# Varying a minibinder against HypA

The target is hydrogenase maturation factor HypA from a Dehalococcoidales bacterium.

Target sequence: MHELEITRSLVKLALDEAEKANAKKLTSVNVVLGEMSGAVDDSVAFYFELMTKDTIGEGATINFRKVPMQAKCCNCGSIVNPKDVFWECEKCHSMDIEMISGKELYIESIEVD

Starting binder: RKIHFLPPFERNGVNYMLSVIVDENGEAWLFQSVDDDGEPEPVVPEKLTEEEALKKMREIANQ

This is the structural model for those sequences.
């Protein structure tokens, strides 16, 4: 599953960074998760718990900050709220619309002992 | 301790990673590393507040 591979990468990064900081324990991981990232927070949390057993991250809390999809008009720079229908800038009526947020998937911070 | 990150970014063909380490007293340092295996180095020599360090980290990434 995509969540399995995603979670494996997050766990590796969190543990590597905790070790670089000479931490004895990883206690929390804070993840930014865009709604268009392709990952479900509950699935990531499930795999995170399994993958951190017998590591310095066992028992660590994983937290998610969810980011909605946003887009902008490339013609005028106005923020466009996506809808079920054809995307068009309400200000200048351009159809040149670019997604600017919602694909995030990264560790924002960790807490260590 | 808390460690803040931004996603690595490329500038002029060089990969940067920025991090802010905040100690138990709320004092913070802003570090950068170049390419994946470079040693982290302080961006500025002085201690900062957590808020100042995070602001500077974001300013550098947005340059």
């Amino acid at each position: 599953m995509h969540e399995l591979e995603i979670t494996r990468s997050l766990v590796k990064l969190a543990l590597d960074e905790a070790e670089k900081a000479n931490a004895k324990k990883l206690t929390s991981v804070n993840v930014v998760l865009g709604e268009m990232s392709g990952a479900v927070d509950d699935s990531v949390a499930f795999y995170f718990e399994l993958m951190t057993k017998d590591t310095i991250g066992e028992g660590a809390t994983i937290n998610f900050r969810k980011v909605p999809m946003q887009a902008k008009c490339c013609n005028c720079g106005s923020i466009v709220n996506p809808k079920d229908v054809f995307w068009e800038c309400e200000k200048c009526h351009s159809m040149d619309i670019e997604m600017i947020s919602g694909k995030e998937l990264y560790i924002e911070s960790i807490e260590v002992d | 301790r808390k460690i803040h990150f931004l996603p690595p970014f490329e500038r002029n063909g060089v990969n940067y990673m920025l991090s802010v380490i905040v100690d138990e007293n709320g004092e913070a340092w802003l570090f950068q590393s170049v390419d994946d295996d470079g040693e982290p180095e302080p961006v500025v020599p002085e201690k900062l507040t957590e808020e100042e360090a995070l602001k500077k980290m974001r300013e550098i990434a947005n340059q």

All structures and binding effects here are computed predictions, not measurements.

## Step 1: Lys2Ile/Pro7Lys

Binder Lys2, in the first strand, rests against target Ser109 and Glu111, and Pro7, in the following loop, against target Tyr106. Would replacing both be a step backward?

Yes, predicted binding worsens, and no reliable pose emerges. Losing a positive charge near Glu111 or the rigid proline could be responsible.

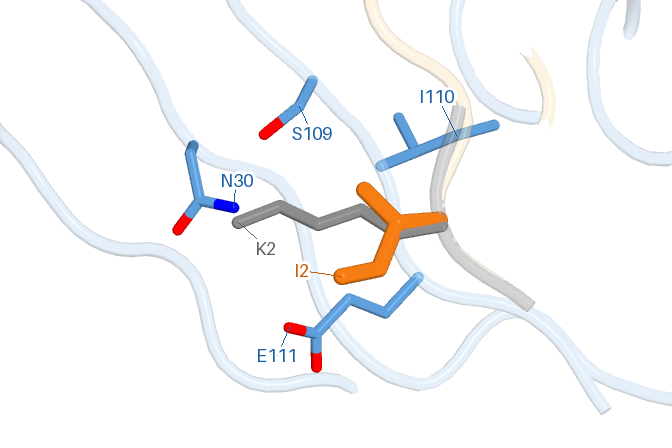
Lys2Ile near target Ser109 and Glu111, with the old side chain gray, the new one orange and target residues blue. The close-ups each come from a single predicted structure, whose polar contacts are dashed; the text counts only contacts that most of the models share.

## Step 2: Arg1Tyr/Lys2Asp

Binder Arg1 hydrogen-bonds to the backbone of target Ala21 and pairs backbone to backbone with target Val112, beside Lys2's contact with Glu111. How would you describe this pair's impact on binding?

Strongly negative, most likely. The model cannot place the binder with confidence. Two positive charges disappear, and aspartate may repel Glu111.

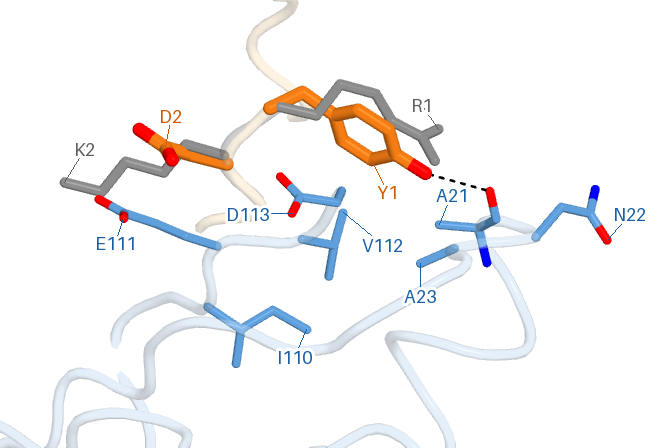
Arg1Tyr/Lys2Asp beside target Ala21, Glu111 and Val112.

## Step 3: Ile3Val/Phe5Ser/Met17Ile/Asp36Thr

Binder Ile3 pairs with and leans on target Ile110. Phe5 pairs with target Glu108 and contacts Glu17, Ile107, Ser109 and Ile110. Binder Met17 and Asp36 graze target Glu17 and Lys20, respectively. Should this variant bind worse than the running best?

Yes, far worse in the prediction, with no dependable pose. Shrinking residues 3 and 5 probably strips away hydrophobic packing.

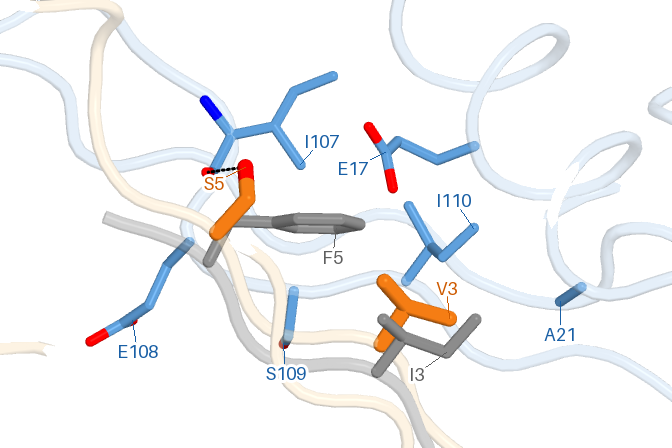
Ile3Val/Phe5Ser near target Glu17, Ile107 and Ile110.

## Step 4: Lys2Glu/Ile3Glu/Phe5Leu/Pro7Val

These four binder residues lie along the target strand from Tyr106 to Glu111. Can their replacement be regarded as beneficial?

No, it is predicted to be detrimental, and the pose is uncertain. Glutamates next to target Glu111 and the nonpolar Ile110 are plausible culprits.

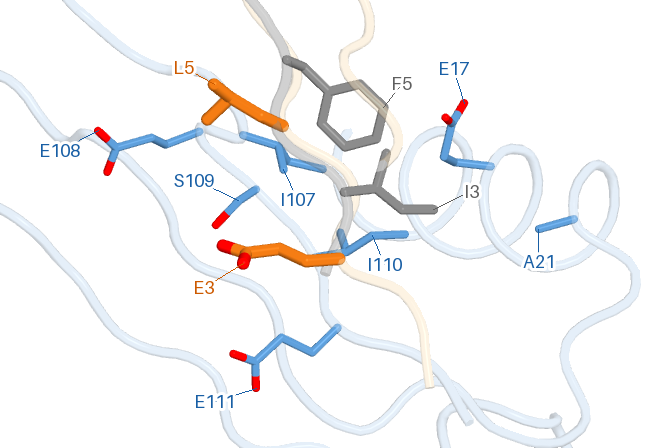
Phe5Leu/Ile3Glu near target Ile107, Ile110 and Glu111.

## Step 5: Lys2Tyr/Asp36Pro

Binder Lys2 touches target Ser109 and Glu111, while the loop residue Asp36 just reaches target Lys20. Would this pair set the binder back?

Yes, modeled binding weakens, without a trustworthy pose. Both replacements remove a charge near an opposite one, and proline may also distort the loop.

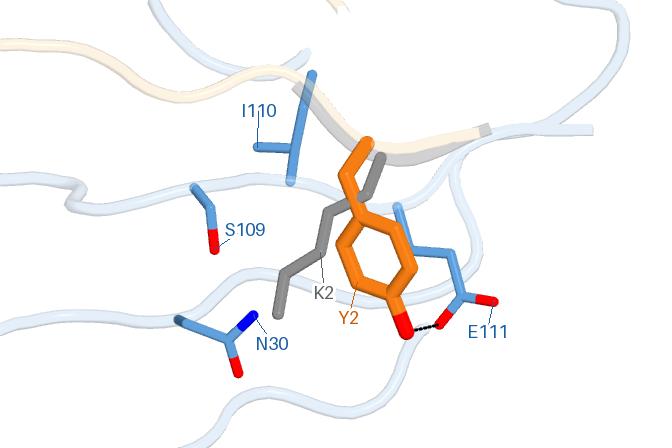
Lys2Tyr beside target Ser109 and Glu111.

## Step 6: His4Tyr/Phe5Met

Binder His4 lies against target Ser109, and Phe5 sits between the target's strand and helical Glu17. What is the impact on binding?

Positive, most likely, and this becomes the running best. Tyr4 still touches Ser109. Met5 gives up Ser109, keeps the other contacts and reaches target Leu13, while binder Ile3 gains target Val112. Flexible methionine may fit between helix and strand better than a rigid ring, though Tyr4 could contribute.

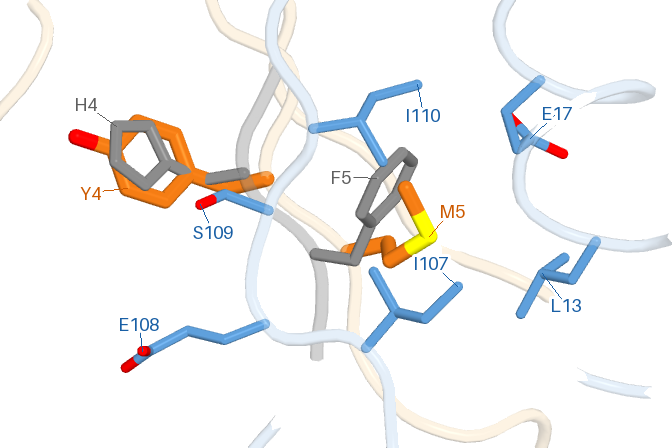
Phe5Met/His4Tyr among target Leu13, Glu17, Ile107 and Ser109.

## Step 7: Met5Lys/Gly38Leu

Binder Met5 nestles against target Leu13, Ile107 and Ile110, while Gly38, in a loop, has no lasting target contact. Should this variant bind worse than the running best?

Yes, it is expected to bind much worse, and no convincing pose forms. Lysine would put a charge among hydrophobic side chains, and the loop may need glycine's flexibility.

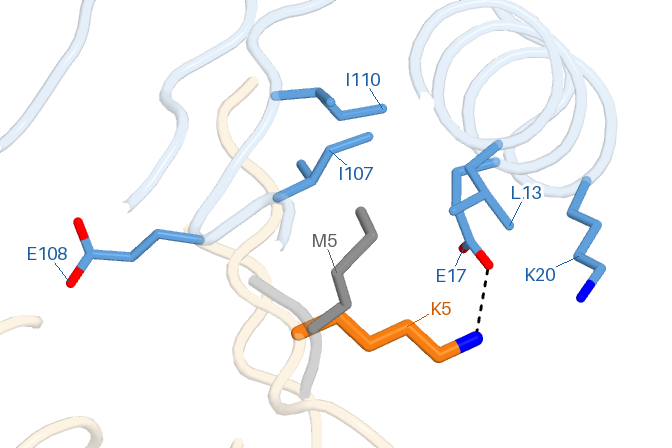
Met5Lys near target Leu13, Ile107 and Ile110.

## Step 8: Arg1Phe/Lys2Tyr

Binder Arg1 now packs against target Ala21 as well as Val112, and Lys2 adjoins target Glu111. Can two aromatic rings here be considered beneficial?

No, they are predicted to be highly detrimental, leaving the placement unresolved. Rings may be poor substitutes for positive side chains near the acidic target residues Glu111 and Asp113.

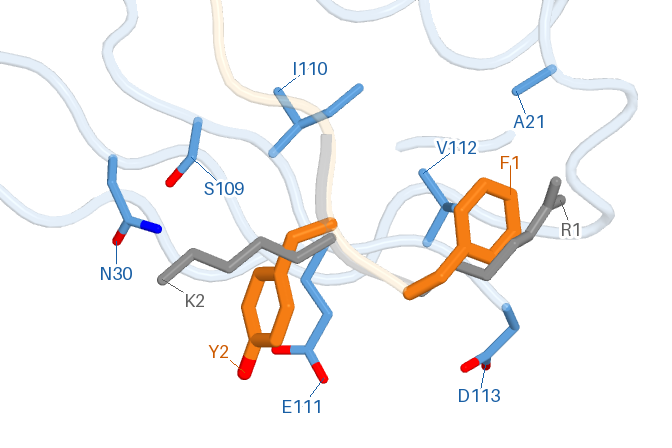
Arg1Phe/Lys2Tyr near target Ala21, Glu111, Val112 and Asp113.

## Step 9: Lys2Gln/Pro7Met

Binder Lys2 meets target Ser109 and Glu111, and Pro7 meets target Tyr106. Would these replacements be a step backward?

Yes, a large one in the model, with no settled pose. Glutamine is long and polar, so lysine's charge may matter, but losing proline could equally explain the result.

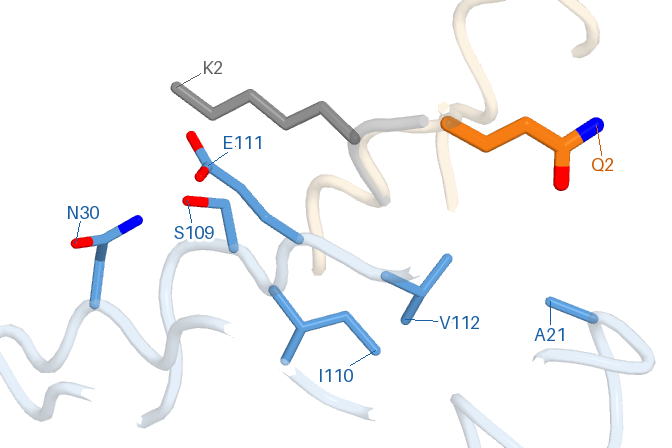
Lys2Gln beside target Ser109 and Glu111.

## Step 10: Ile3Trp/Tyr4Ser

Binder Ile3 contacts target Ile110 and Val112, and Tyr4 contacts target Ser109. How would you describe the effect on binding?

Very negative, most likely, and the docking is unreliable. Tryptophan may be too bulky for the space between the target's strand and helix, while serine offers little packing surface.

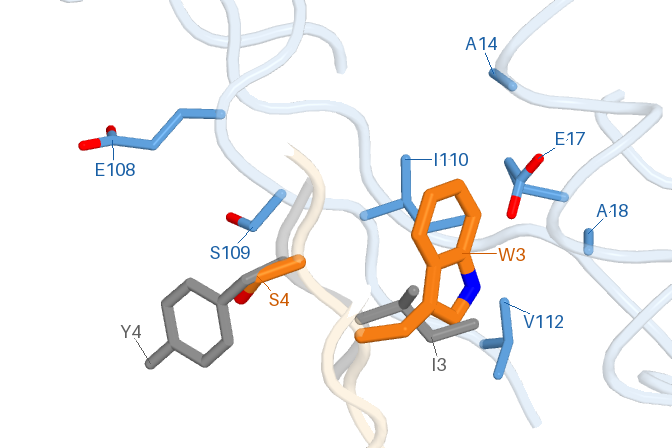
Ile3Trp/Tyr4Ser laid onto the earlier design's pose, near target Ala18, Ser109, Ile110 and Val112.

## Step 11: Arg1Lys/Met5Ile

Binder Arg1 holds target Ala21 and Val112, and Met5 spans target Leu13, Glu17, Ile107 and Ile110. Should this variant fall behind the running best?

Yes, its predicted binding is worse. Lys1 keeps Val112 but loses Ala21. Ile5 keeps Glu17 and the backbone bond to target Glu108 but loses all three hydrophobic partners, suggesting that a shorter, branched chain lacks the reach.

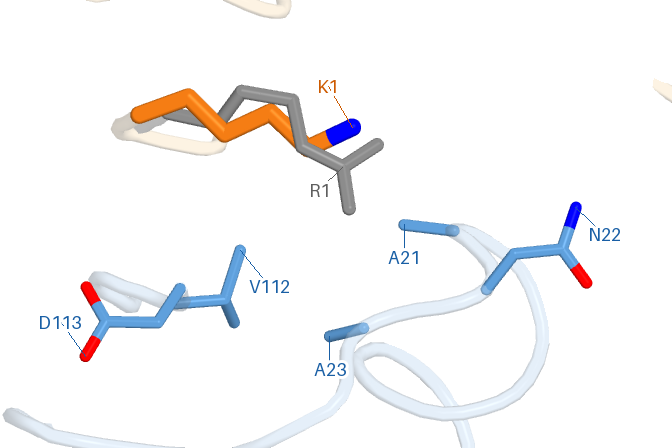
Arg1Lys near target Ala21 and Val112.

## Step 12: Arg1Lys/Ser19Ala

Here the replacement of binder Arg1, at target Ala21 and Val112, accompanies that of Ser19, which brushes target Glu17 from the third strand. Can this be regarded as beneficial?

No, the model finds it detrimental. Lys1 retains both hydrogen bonds but stops packing against Ala21, and Ala19 makes no stable contact. Either small loss could matter, and charge alone may not suffice at position 1.

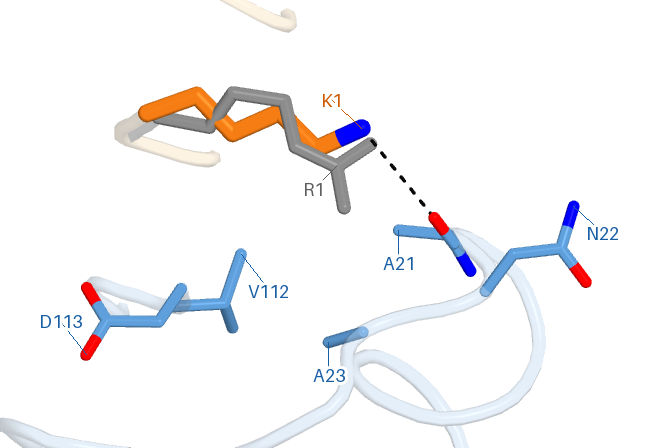
Arg1Lys beside target Ala21, Asn22 and Val112.

## Step 13: Tyr4His/Ser19Thr

Binder Tyr4 rests on target Ser109, and Ser19 lightly touches target Glu17. Would this pair be a step backward?

No, a predicted step forward, and both replacements are kept. The restored His4 only skims target Glu108 and Ser109, and Thr19 still grazes Glu17. The contacts do not explain the gain, although threonine generally suits strands.

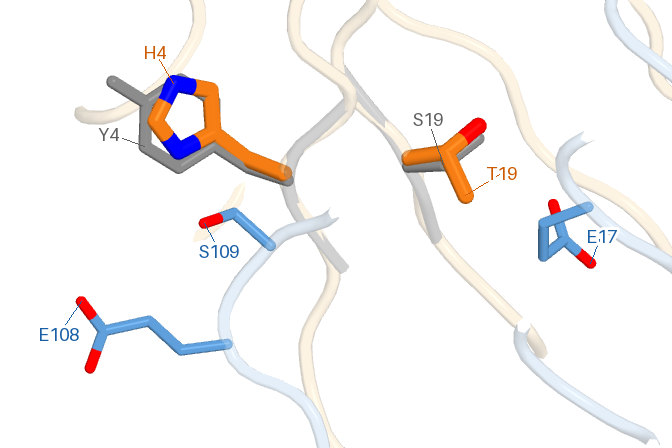
Tyr4His/Ser19Thr near target Glu17, Glu108 and Ser109.

## Step 14: Ile21Val/Pro40Glu

Binder Ile21, in the third strand, scarcely reaches target Ala21, and Pro40, in a loop, leans on target Lys20. What is the impact on binding?

Positive, most likely, making this the running best. Val21 has no persistent contact, and binder Ile3 loses target Val112. Glu40 packs against Lys20, whose charge may attract it, but also nears the like-charged target Glu17. These mixed changes leave the gain unexplained.

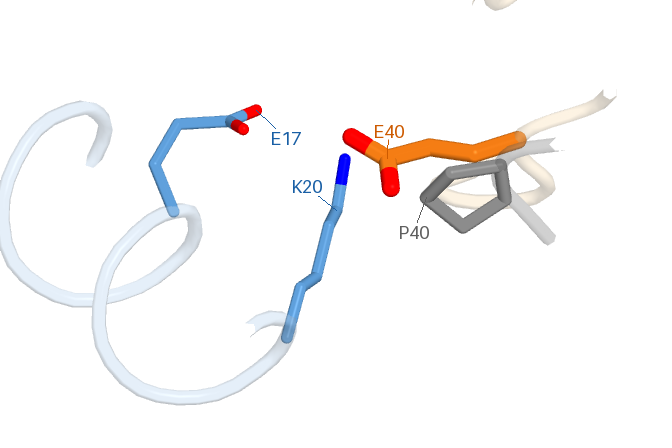
Pro40Glu beside target Glu17 and Lys20.

## Step 15: Lys2Leu/Met5Tyr/Pro7Leu/Met17Asn

Binder Lys2 touches target Ser109 and Glu111, Pro7 touches target Tyr106, and binder Met5 and Met17 both contact target Leu13. Should this variant bind worse than the running best?

Yes, far worse by prediction, and the pose shifts. Leu2 takes over Arg1's pairing with target Val112, and His4 pairs with target Ile110, suggesting that the strand slips by one residue. Arg1 loses target Ala21, Tyr5 packs only against Ser109, and Leu7 and Asn17 lose contact. New packing by binder Ile3 on Glu111 and Leu6 on target Glu17 apparently cannot compensate.

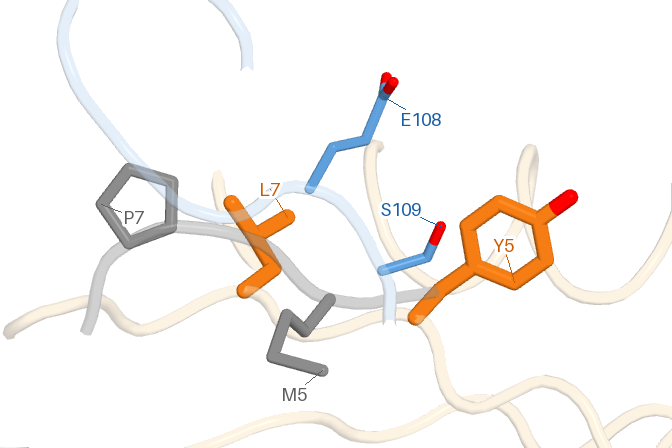
Met5Tyr/Pro7Leu near target Glu108 and Ser109, with the old binder laid onto the new pose.

## Step 16: Arg1Trp/Pro7Trp

Binder Arg1, at target Ala21 and Val112, and Pro7, at target Tyr106, bracket the paired strand. Can tryptophan at both ends be called beneficial?

No, it is expected to be severely detrimental, and no credible pose results. The large rings may crowd either end.

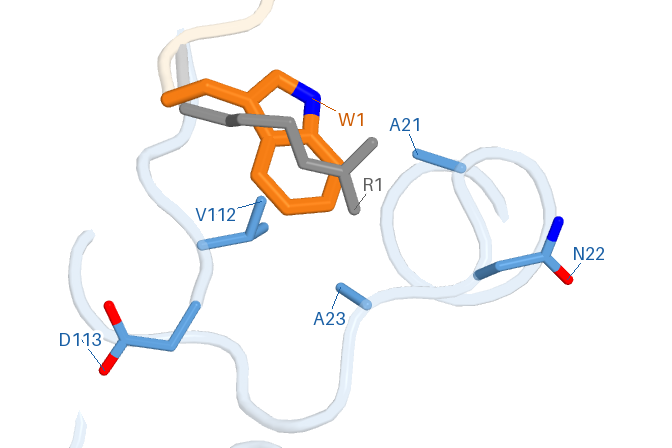
Arg1Trp near target Ala21, Val112 and Asp113.

## Step 17: Lys2Arg/Ser33Tyr/Asp35Phe/Glu40Pro

Binder Lys2 contacts target Ser109 and Glu111, and Glu40 lies by target Lys20 and Glu17. Ser33, in the fourth strand, and Asp35, in a loop, have no regular target partner. Would this set be a step backward?

No, predicted binding improves, and all four are kept. Tyr33 hydrogen-bonds to Glu17 and packs against it and Lys20. Phe35 brushes target Leu13, and Arg2 grazes target Ile110 and Glu111. Pro40 keeps Lys20 without the like-charge pairing. Binder Asp36 gains a salt bridge to target Lys12, and Ile3 regains target Val112. Broader coverage of the helix probably helps, but no single replacement can be credited.

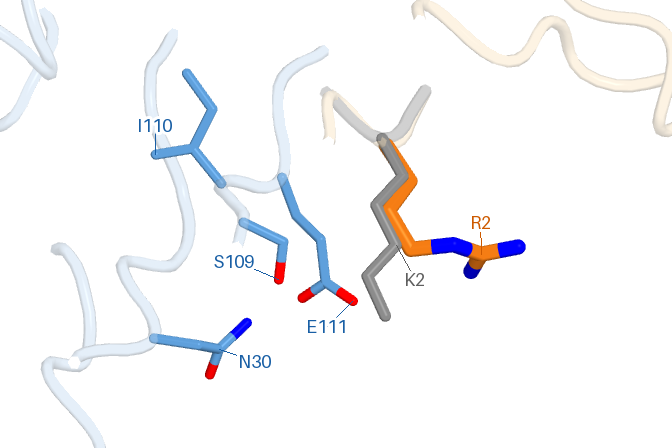
Lys2Arg near target Ser109, Ile110 and Glu111.

## What does HypA want from a binder?

The step 17 design is the overall best, with a confidently modeled interface and far better predicted binding than the start. It carries Lys2Arg/Phe5Met/Ser19Thr/Ile21Val/Ser33Tyr/Asp35Phe.

Final binder: RRIHMLPPFERNGVNYMLTVVVDENGEAWLFQYVFDDGEPEPVVPEKLTEEEALKKMREIANQ

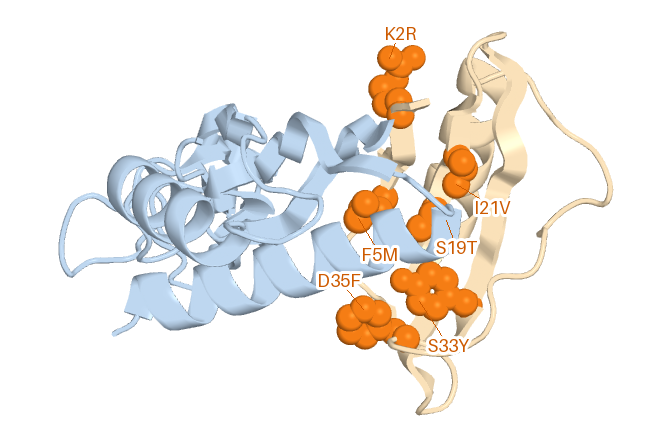
The final complex, with the target pale blue, the binder pale orange and side chains that differ from the start as orange spheres.

The predictions favor a strand whose residues 1, 3 and 5 pair with the backbone of target Val112, Ile110 and Glu108. They favor arginine at binder position 1 to hold target Ala21, a positive residue at 2, and a medium hydrophobic side chain, isoleucine, at 3. Flexible methionine at 5 reaches target Leu13, Ile107 and Ile110, and proline at 7 meets target Tyr106.

On the target's helix, the favored design sets binder Met17 against Leu13, Tyr33's ring and hydroxyl against Glu17, Asp36's negative charge against Lys12, and Pro40 against Lys20.

The predictions disfavor aromatics at binder position 1, neutral or acidic residues at 2, bulky or charged ones at 3, short, branched or charged ones at 5, and loss of Pro7. Every replacement came with others, so these preferences remain inferences.